Designing a minibinder for a nuclear transport factor 2 family protein

The target is a nuclear transport factor 2 family protein from Actinomycetes.

Target sequence: MANENVIRSFYKARSDGDTKTLHALLAPDVRWHEPGNEDYSGTHQGRETVLKLLDDLKQATNGTFTLEPTAFLTTDEHVVAKIRWSASRGETHVRGNEIAIYRLTSAKIAEAWFHVDGYDPKALSEVFSLP

Starting binder sequence: MERYSLRGIKEALEIVLEALRQAKSSDDPEDRERQKRNAKRGFLQLMLQYAELRRRRRRGSRRDREYDREIERIMDELMRLLRL

Predicted structure:
């Protein structure tokens, strides 16, 4: 339950734009694995890089990128979260589902993996296009 | 770590799901909890392997996408059953 509360706090901090809390909940050497072939796809190494990524995604969507955790499964050092997400940019709207896998060390996110589904790929690329 | 195909991941997830379903009919509460713990660990390991396979894949074929949908359906059911 302690690790699940870390992940709940992480999603709340993302929703609130609470960068201090995001910084506190990410391990310094975090590895963050974004799937797909988008501008943001690939492995992001390090807390500052991940914080910049999360900020870039929020800015690209004019602050509309929201993630709602709907279920958690916790075992040993991992938390699996099911998430419903949405975002907009201009007149384009996209939403989908995500399964996130977090590995935690000392109550901080050390590594993350994602499975994203249920979205329109063209809308995704338009909404999350990075400069 | 061993390399798995999409078919292999799907088949392994089906085995985990079936084992969990069979364990839920056991009369022994300790056996049910042990099998639930085993299923959680197996499920997690398969999800990590699937995530890594998906991360390395550049373009998915039609068959790959069909396997993805099947795998995701099984993962959803396992999430539901393992929370109980």
């Amino acid at each position: 339950m302690a690790n699940e509360n870390v992940i709940r706090s992480f999603y709340k901090a993302r929703s609130d734009g609470d960068t201090k809390t995001l910084h506190a909940l990410l391990a310094p050497d975090v590895r963050w694995h974004e799937p797909g072939n988008e501008d943001y796809s690939g492995t992001h190494q390090g807390r500052e890089t991940v914080l910049k990524l999360l900020d870039d995604l929020k800015q690209a969507t004019n602050g509309t990128f929201t993630l709602e955790p709907t279920a958690f499964l916790t075992t040993d050092e991992h938390v699996v979260a099911k998430i419903r997400w949405s975002a907009s940019r201009g007149e384009t709207h996209v939403r989908g589902n995500e399964i996130a896998i977090y590995r935690l060390t000392s109550a901080k996110i050390a590594e993350a993996w994602f499975h994203v589904d249920g979205y329109d790929p063209k809308a995704l690329s338009e909404v999350f296009s990075l400069p | 770590m061993e390399r798995y195909s999409l078919r292999g991941i799907k088949e392994a997830l089906e085995i985990v799901l079936e084992a969990l379903r069979q364990a839920k009919s056991s009369d022994d509460p300790e056996d049910r909890e042990r099998q639930k713990r085993n299923a959680k660990r197996g499920f997690l390991q398969l999800m990590l392997q699937y995530a890594e396979l998906r991360r390395r894949r550049r373009r998915g074929s039609r068959r790959d996408r069909e396997y993805d949908r099947e795998i995701e359906r099984i993962m959803d059911e396992l999430m539901r059953l393992l929370r109980l």

Every structure and every statement about binding here comes from computation, and none from experiment.

Step 1. What happens when the starting binder takes the substitutions K40T and L44E, both in helix 2?

Result: Predicted binding is greatly reduced. Originally, K40 lies against target L73 and T75, and L44 against target H78. The variant has no reliably modelled position on the target. Shortening one side chain and charging the other plausibly spoils a nonpolar fit, though their effects cannot be separated. The starting binder remains the working design.

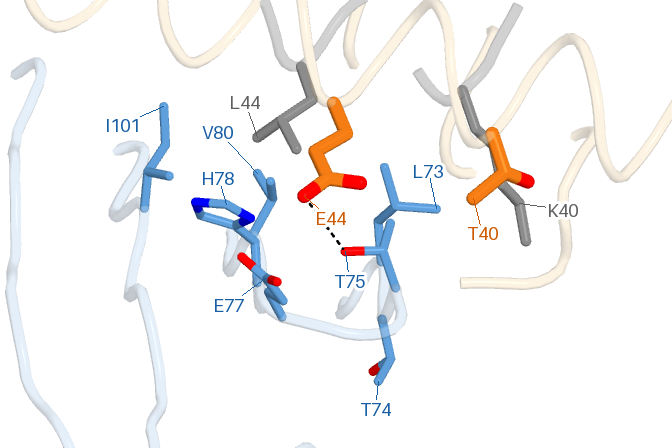
L44E and K40T near target L73, T75, H78 and V80, with old side chains gray, new ones orange and target residues blue. Throughout, dashed lines are the polar contacts of just the one model drawn; the text counts only contacts that most of the models share.

Step 2. How does the binder fare with K10M in helix 1 and L44A in helix 2?

Result: It is predicted to bind much more weakly, and neither substitution is kept. Again, the binder cannot be placed with confidence. K10 has no lasting contact with the target, so suspicion falls on alanine, which may be too short to replace leucine against target H78.

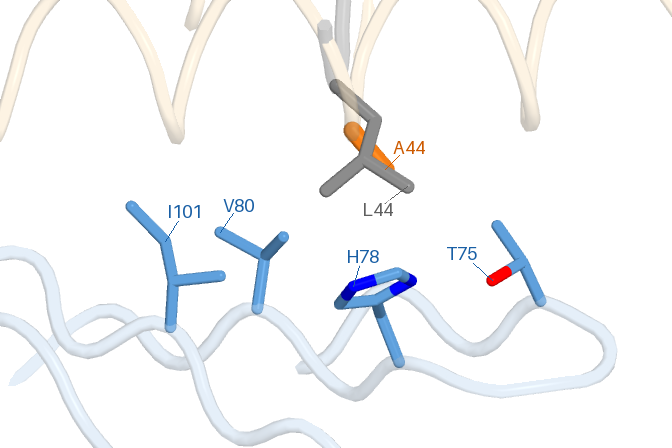
L44A beside target T75, H78, V80 and I101.

Step 3. What follows from R41N in helix 2 with R83K in helix 3?

Result: The pair is expected to hurt and is set aside. Binder position 41 only grazes the target with either side chain. R83 rests on target A71, a contact that lysine does not maintain, and binder F43 and M79 both lose target L73. These losses may outweigh the packing gained elsewhere.

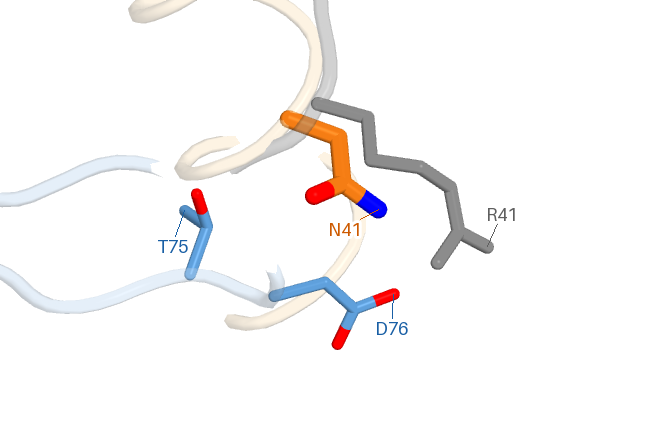
R41N near target T75 and D76.

Step 4. What do L44V in helix 2 and R58P in the following loop do?

Result: Predicted affinity is much higher, and this becomes the working design. Valine keeps leucine's contact with target H78 and adds T75, suggesting that a compact, branched side chain sits well here. Proline trades a backbone hydrogen bond to target N37 for packing against G36, and may stiffen the loop. Binder Y50 also gains a hydrogen bond to target H115. Neither substitution can be credited alone.

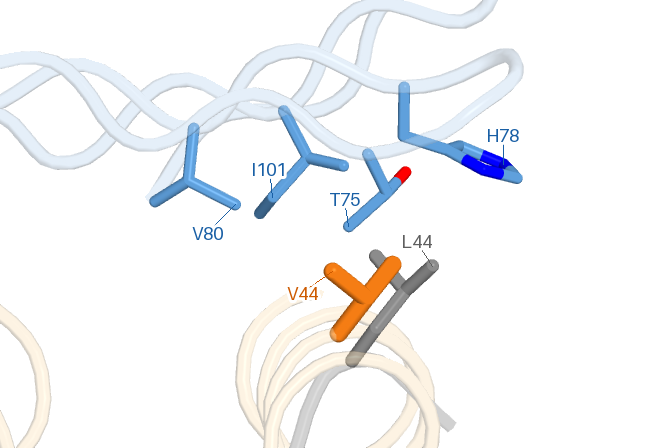
L44V among target T75, H78, V80 and I101.

Step 5. What about R59K in the loop and D68P in helix 3?

Result: This variant underperforms badly in silico and is dropped. Binder position 59 stays clear of the target. Proline removes a likely repulsion between binder D68 and target D117, but it also lacks the backbone NH that a helix uses for hydrogen bonding. A disturbed helix could explain why binder F43, R55 and P58 lose their hold on target V80, P35 and G36.

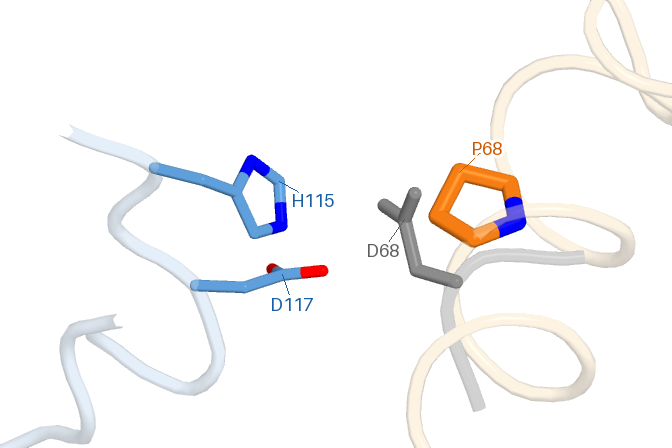
D68P near target H115 and D117.

Step 6. How do Q22A in helix 1 and D68H in helix 3 affect the working design?

Result: They are expected to hurt considerably, so both are discarded. Neither new side chain settles against the target, and the like-charge pairing with target D117 disappears. Binder V44 loses target T75 and Y50 loses its hydrogen bond to H115, while binder M47 gains contacts. The substituted positions' own contacts do not explain the decline.

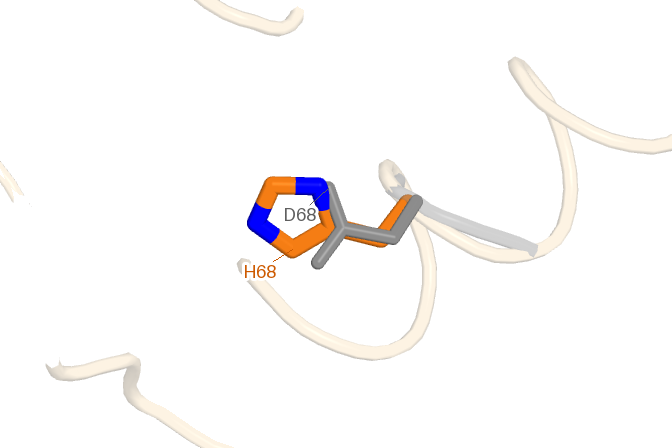
D68H, with the old binder laid onto the new pose and no target residue close enough to draw.

Step 7. What comes of R59N in the loop with D76K in helix 3?

Result: Predicted affinity is far lower, and the working design stands. Binder D76 forms a salt bridge with target K82. The lysine that replaces it pairs with target D117 instead, and the binder shifts, breaking the hydrogen bond from its Y50 to target H115. N59 only brushes target N37. A new salt bridge seems a poor trade when it comes with a displaced interface.

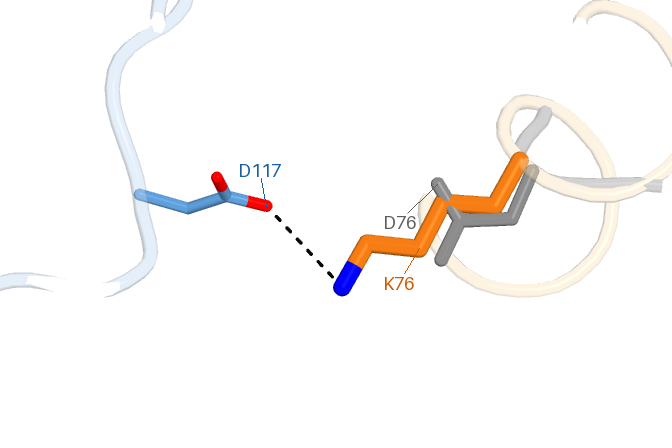
D76K and target D117, with the old binder laid onto the new pose.

Step 8. What is the effect of K40R and A51S, both in helix 2?

Result: The binder is predicted to bind much more weakly, and the pair is rejected. Arginine meets target T75 just as lysine does. Serine, like alanine, only skims target I101, W113 and F114, but brings a hydroxyl to that nonpolar patch, which may be unfavorable. Packing against target V80 and P35 is lost elsewhere, though such small local changes hardly explain the size of the drop.

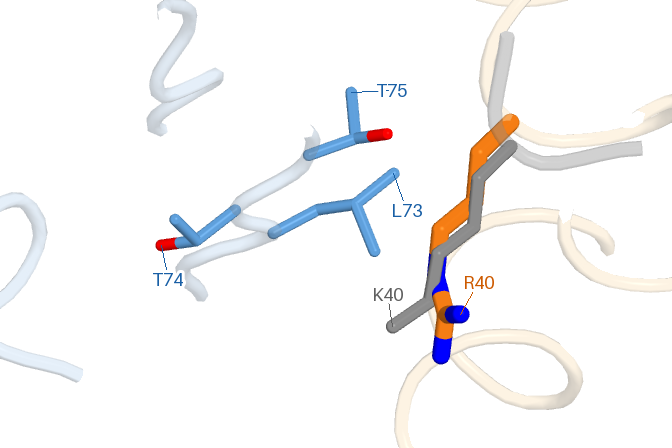
K40R beside target L73, T74 and T75.

Step 9. Where do Y50A in helix 2 and D76N in helix 3 lead?

Result: Predicted binding is reduced, so neither carries forward. Tyrosine both leans on target H115 and hydrogen-bonds to it, whereas alanine hardly reaches it. Asparagine retains a hydrogen bond to target K82 but lacks the charge for a salt bridge. The binder shifts, probably because these attachments are loosened.

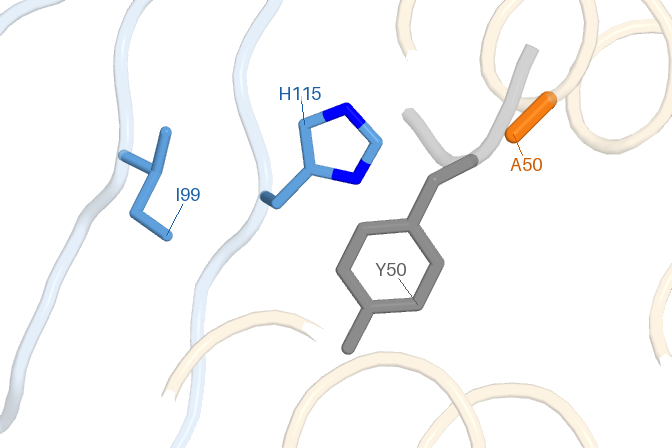
Y50A near target I99 and H115.

Step 10. How does helix 3 respond to E72K and M79D?

Result: Predicted affinity falls steeply, and the variant is abandoned. Binder E72 has a salt bridge with target K82, which lysine gives up for a faint touch on D117. Binder M79 spreads across target A71, F72, L73, V80 and K82, while aspartate reaches only K82. The pose moves, and a short, charged side chain looks ill suited to this largely nonpolar strand surface.

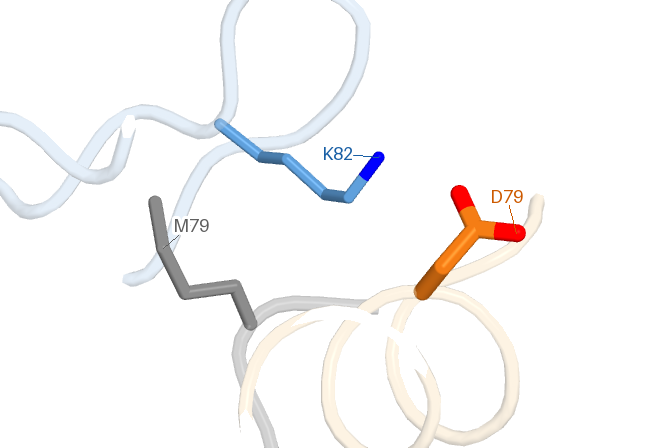
M79D and target K82, with the old binder laid onto the new pose.

Step 11. What happens with L48Q and Y50S in helix 2?

Result: The variant underperforms in silico and is not kept. Glutamine preserves leucine's contact with target W113 and hydrogen-bonds to H78, but lets go of I101. Serine still hydrogen-bonds to target H115, without the packing that tyrosine's ring supplies. Hydrogen bonds apparently do not make up for the lost nonpolar contact.

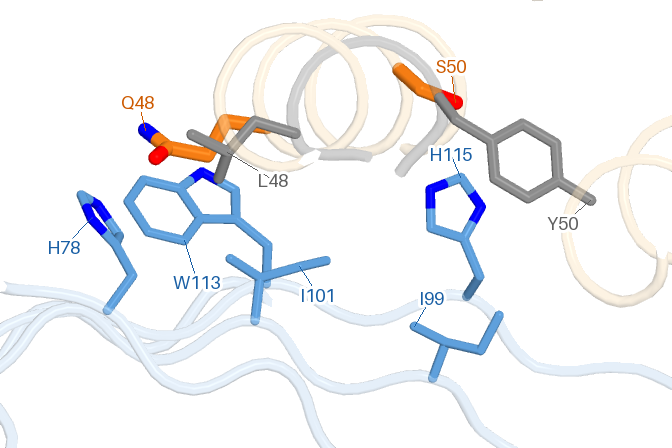
L48Q and Y50S near target H78, I101, W113 and H115.

Step 12. What do R54Y in helix 2 and R83H in helix 3 bring?

Result: Predicted binding is essentially unchanged, and the working design stays. Tyrosine keeps arginine's contact with target H115, adds P35 and V116, and hydrogen-bonds to Y119 and the V116 backbone. Histidine, however, loses the hydrogen bond from binder R83 to the backbone of target F72, and binder V44 leaves target T75. Gains and losses may cancel.

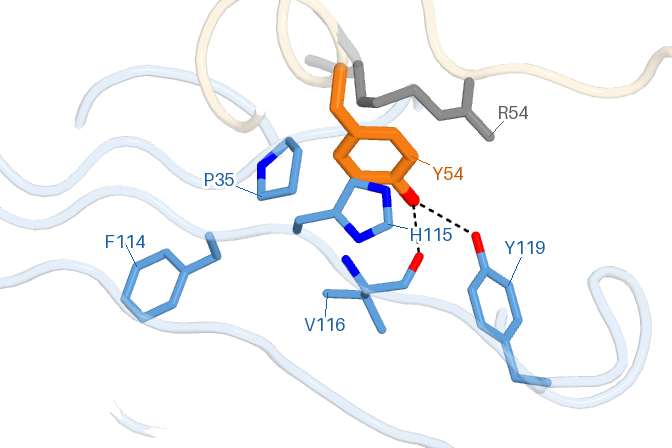
R54Y beside target P35, H115, V116 and Y119.

Step 13. How does the design fare with A51M and R55L in helix 2?

Result: Predicted binding is improved, and both substitutions join the working design. Where alanine scarcely reaches the target, methionine nestles against I99, I101, W113, F114 and H115. Its long, flexible side chain plausibly fills this hydrophobic patch. Binder position 55 moves from target P35 to H33, and binder E72 gains a hydrogen bond to target H115. Methionine makes the more visible difference, but the two are tested only together.

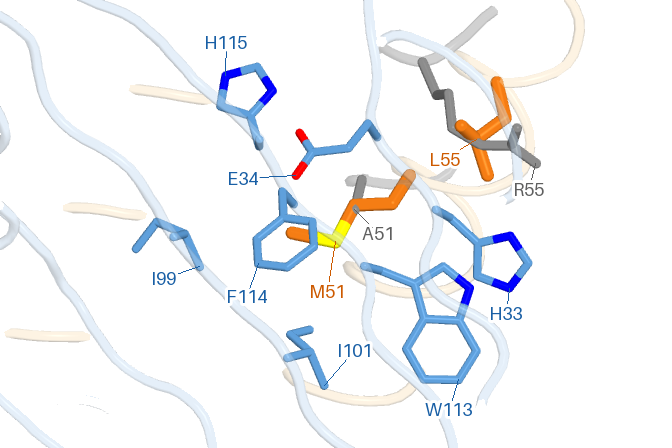
A51M and R55L among target H33, I99, I101, W113, F114 and H115.

Step 14. What results from I9A in helix 1 and L82F in helix 3?

Result: The variant is predicted to bind more weakly and is set aside. Phenylalanine lies against target L73 as leucine does, and binder position 9 is away from the interface. Binder E72 loses its hydrogen bond to target H115. Trimming I9 might loosen the binder's own fold, but the contacts give no clear cause.

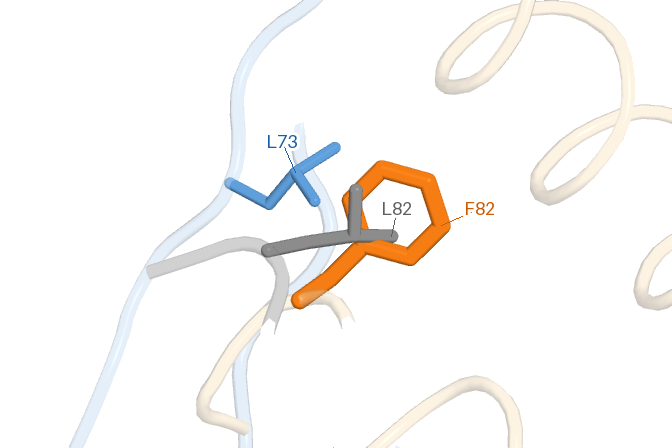
L82F against target L73.

Step 15. What if L82F comes with D68H, also in helix 3?

Result: Predicted affinity is about level, and the pair is not adopted. F82 again meets target L73, and binder position 68 has no stable contact before or after. Both substitutions appear tolerable in this design, which hints that I9A and Q22A contribute to the declines in steps 14 and 6, although step 6 uses an earlier working design.

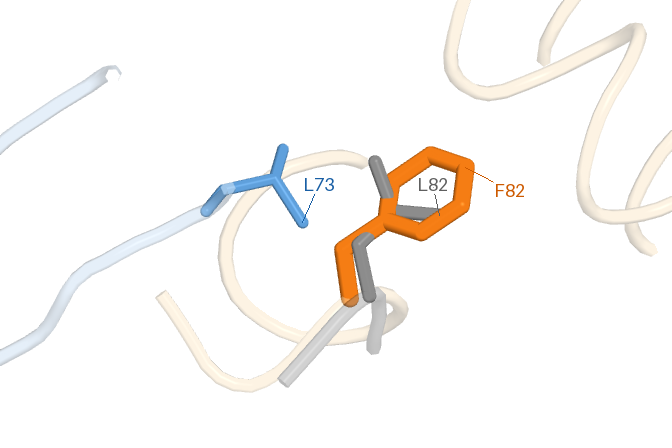
L82F next to target L73.

Step 16. What is the outcome of V44Y in helix 2 and P58H in the loop?

Result: These substitutions are expected to hurt severely, and neither survives. Valine fits against target T75 and H78 and proline against G36, but the variant finds no dependable pose. Tyrosine may be too bulky at binder position 44, and histidine may free the loop to move.

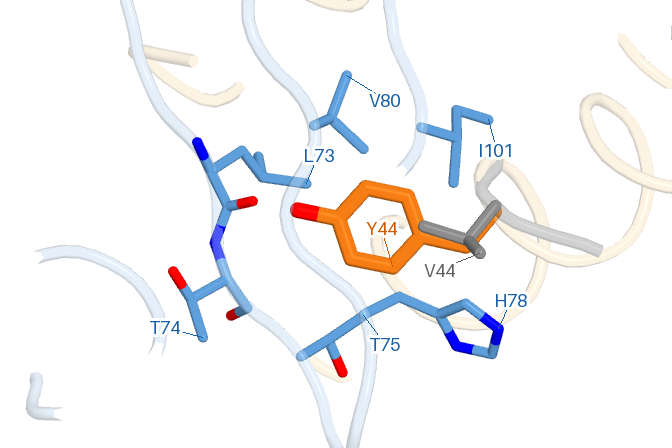
V44Y near target T75, H78, V80 and I101, with the variant laid onto the earlier design's pose.

Step 17. How do K40L and M51W in helix 2 compare with the working design?

Result: Predicted affinity is much lower, so both are rejected. Leucine retains lysine's contacts with target L73 and T75. Tryptophan meets target W113 and F114 but misses I99, I101 and H115, and binder Y50 no longer leans on H115. The large, rigid ring probably cannot follow the surface as methionine does.

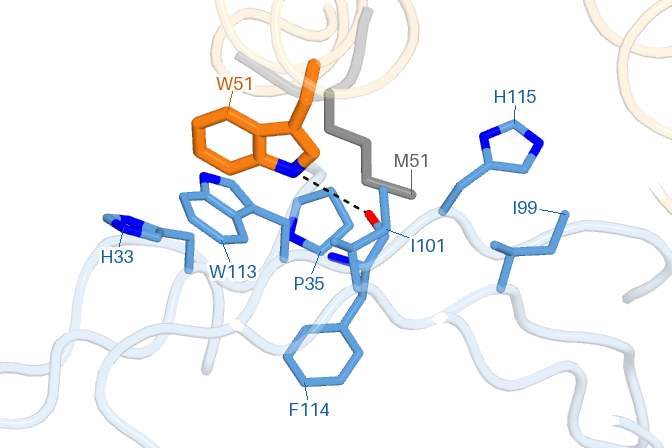
M51W near target I99, I101, W113, F114 and H115.

Step 18. What do K40Y and L55Q in helix 2 do?

Result: The pair underperforms by a wide margin in silico and is dropped. Tyrosine keeps the contacts with target L73 and T75 and adds a hydrogen bond to the T74 backbone. Glutamine only grazes target H33, where leucine sits snugly, and binder E52 loses its hydrogen bond to target W113. Losing nonpolar contact at binder position 55 is a plausible cause, though K40Y may share the blame.

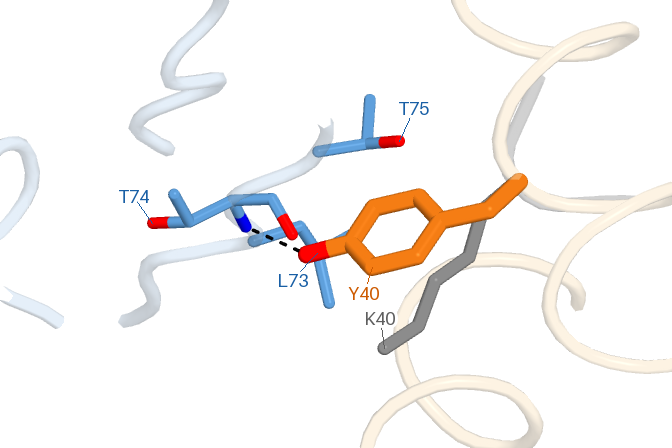
K40Y beside target L73, T74 and T75.

The best design overall comes from step 13 and carries L44V, A51M, R55L and R58P. Its interface is modelled with confidence, and it is predicted to bind far more tightly than the starting binder.

Final binder sequence: MERYSLRGIKEALEIVLEALRQAKSSDDPEDRERQKRNAKRGFVQLMLQYMELRLRRPRGSRRDREYDREIERIMDELMRLLRL

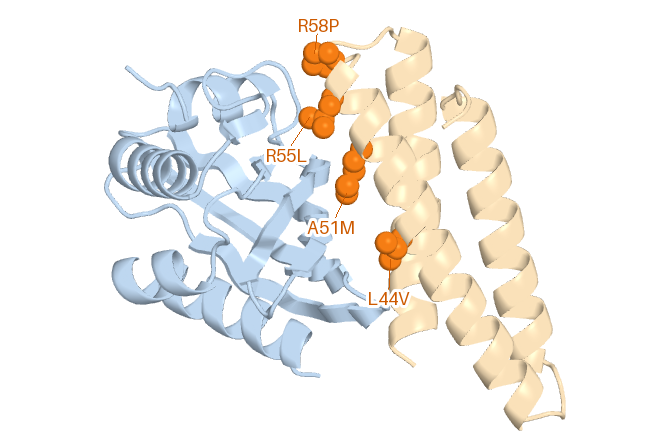
The final complex, with the target pale blue, the binder pale orange and side chains that differ from the start as orange spheres.

What does this target want from a binder? The predictions favor nonpolar side chains of the right size laid across its strands, with the caution that substitutions always come in pairs here. On binder helix 2, they favor compact valine at 44 against target T75 and H78, leucine at 48 against I101 and W113, and flexible methionine at 51 in the patch formed by I99, I101 and W113 to H115. Tyrosine at 50 offers target H115 both a ring and a hydrogen bond. Leucine at 55 and proline at 58 meet target H33 and G36, and no variant replacing binder K40, beside target L73 and T75, keeps pace.

On helix 3, the predictions favor methionine at 79 against target V80, a hydrophobic residue at 82 against L73, and arginine at 83 near A71. Acidic side chains suit binder positions 72 and 76, which in the final design engage target H115 and K82 respectively.

The predictions disfavor a charged, tiny or bulky residue at binder position 44, tryptophan at 51, polar replacements at 48, 51, 55 or 79, small residues at 50, charge reversals at 72 or 76, and proline at 68. An extra hydrogen bond or salt bridge is not expected to help when it comes at the cost of the surrounding packing.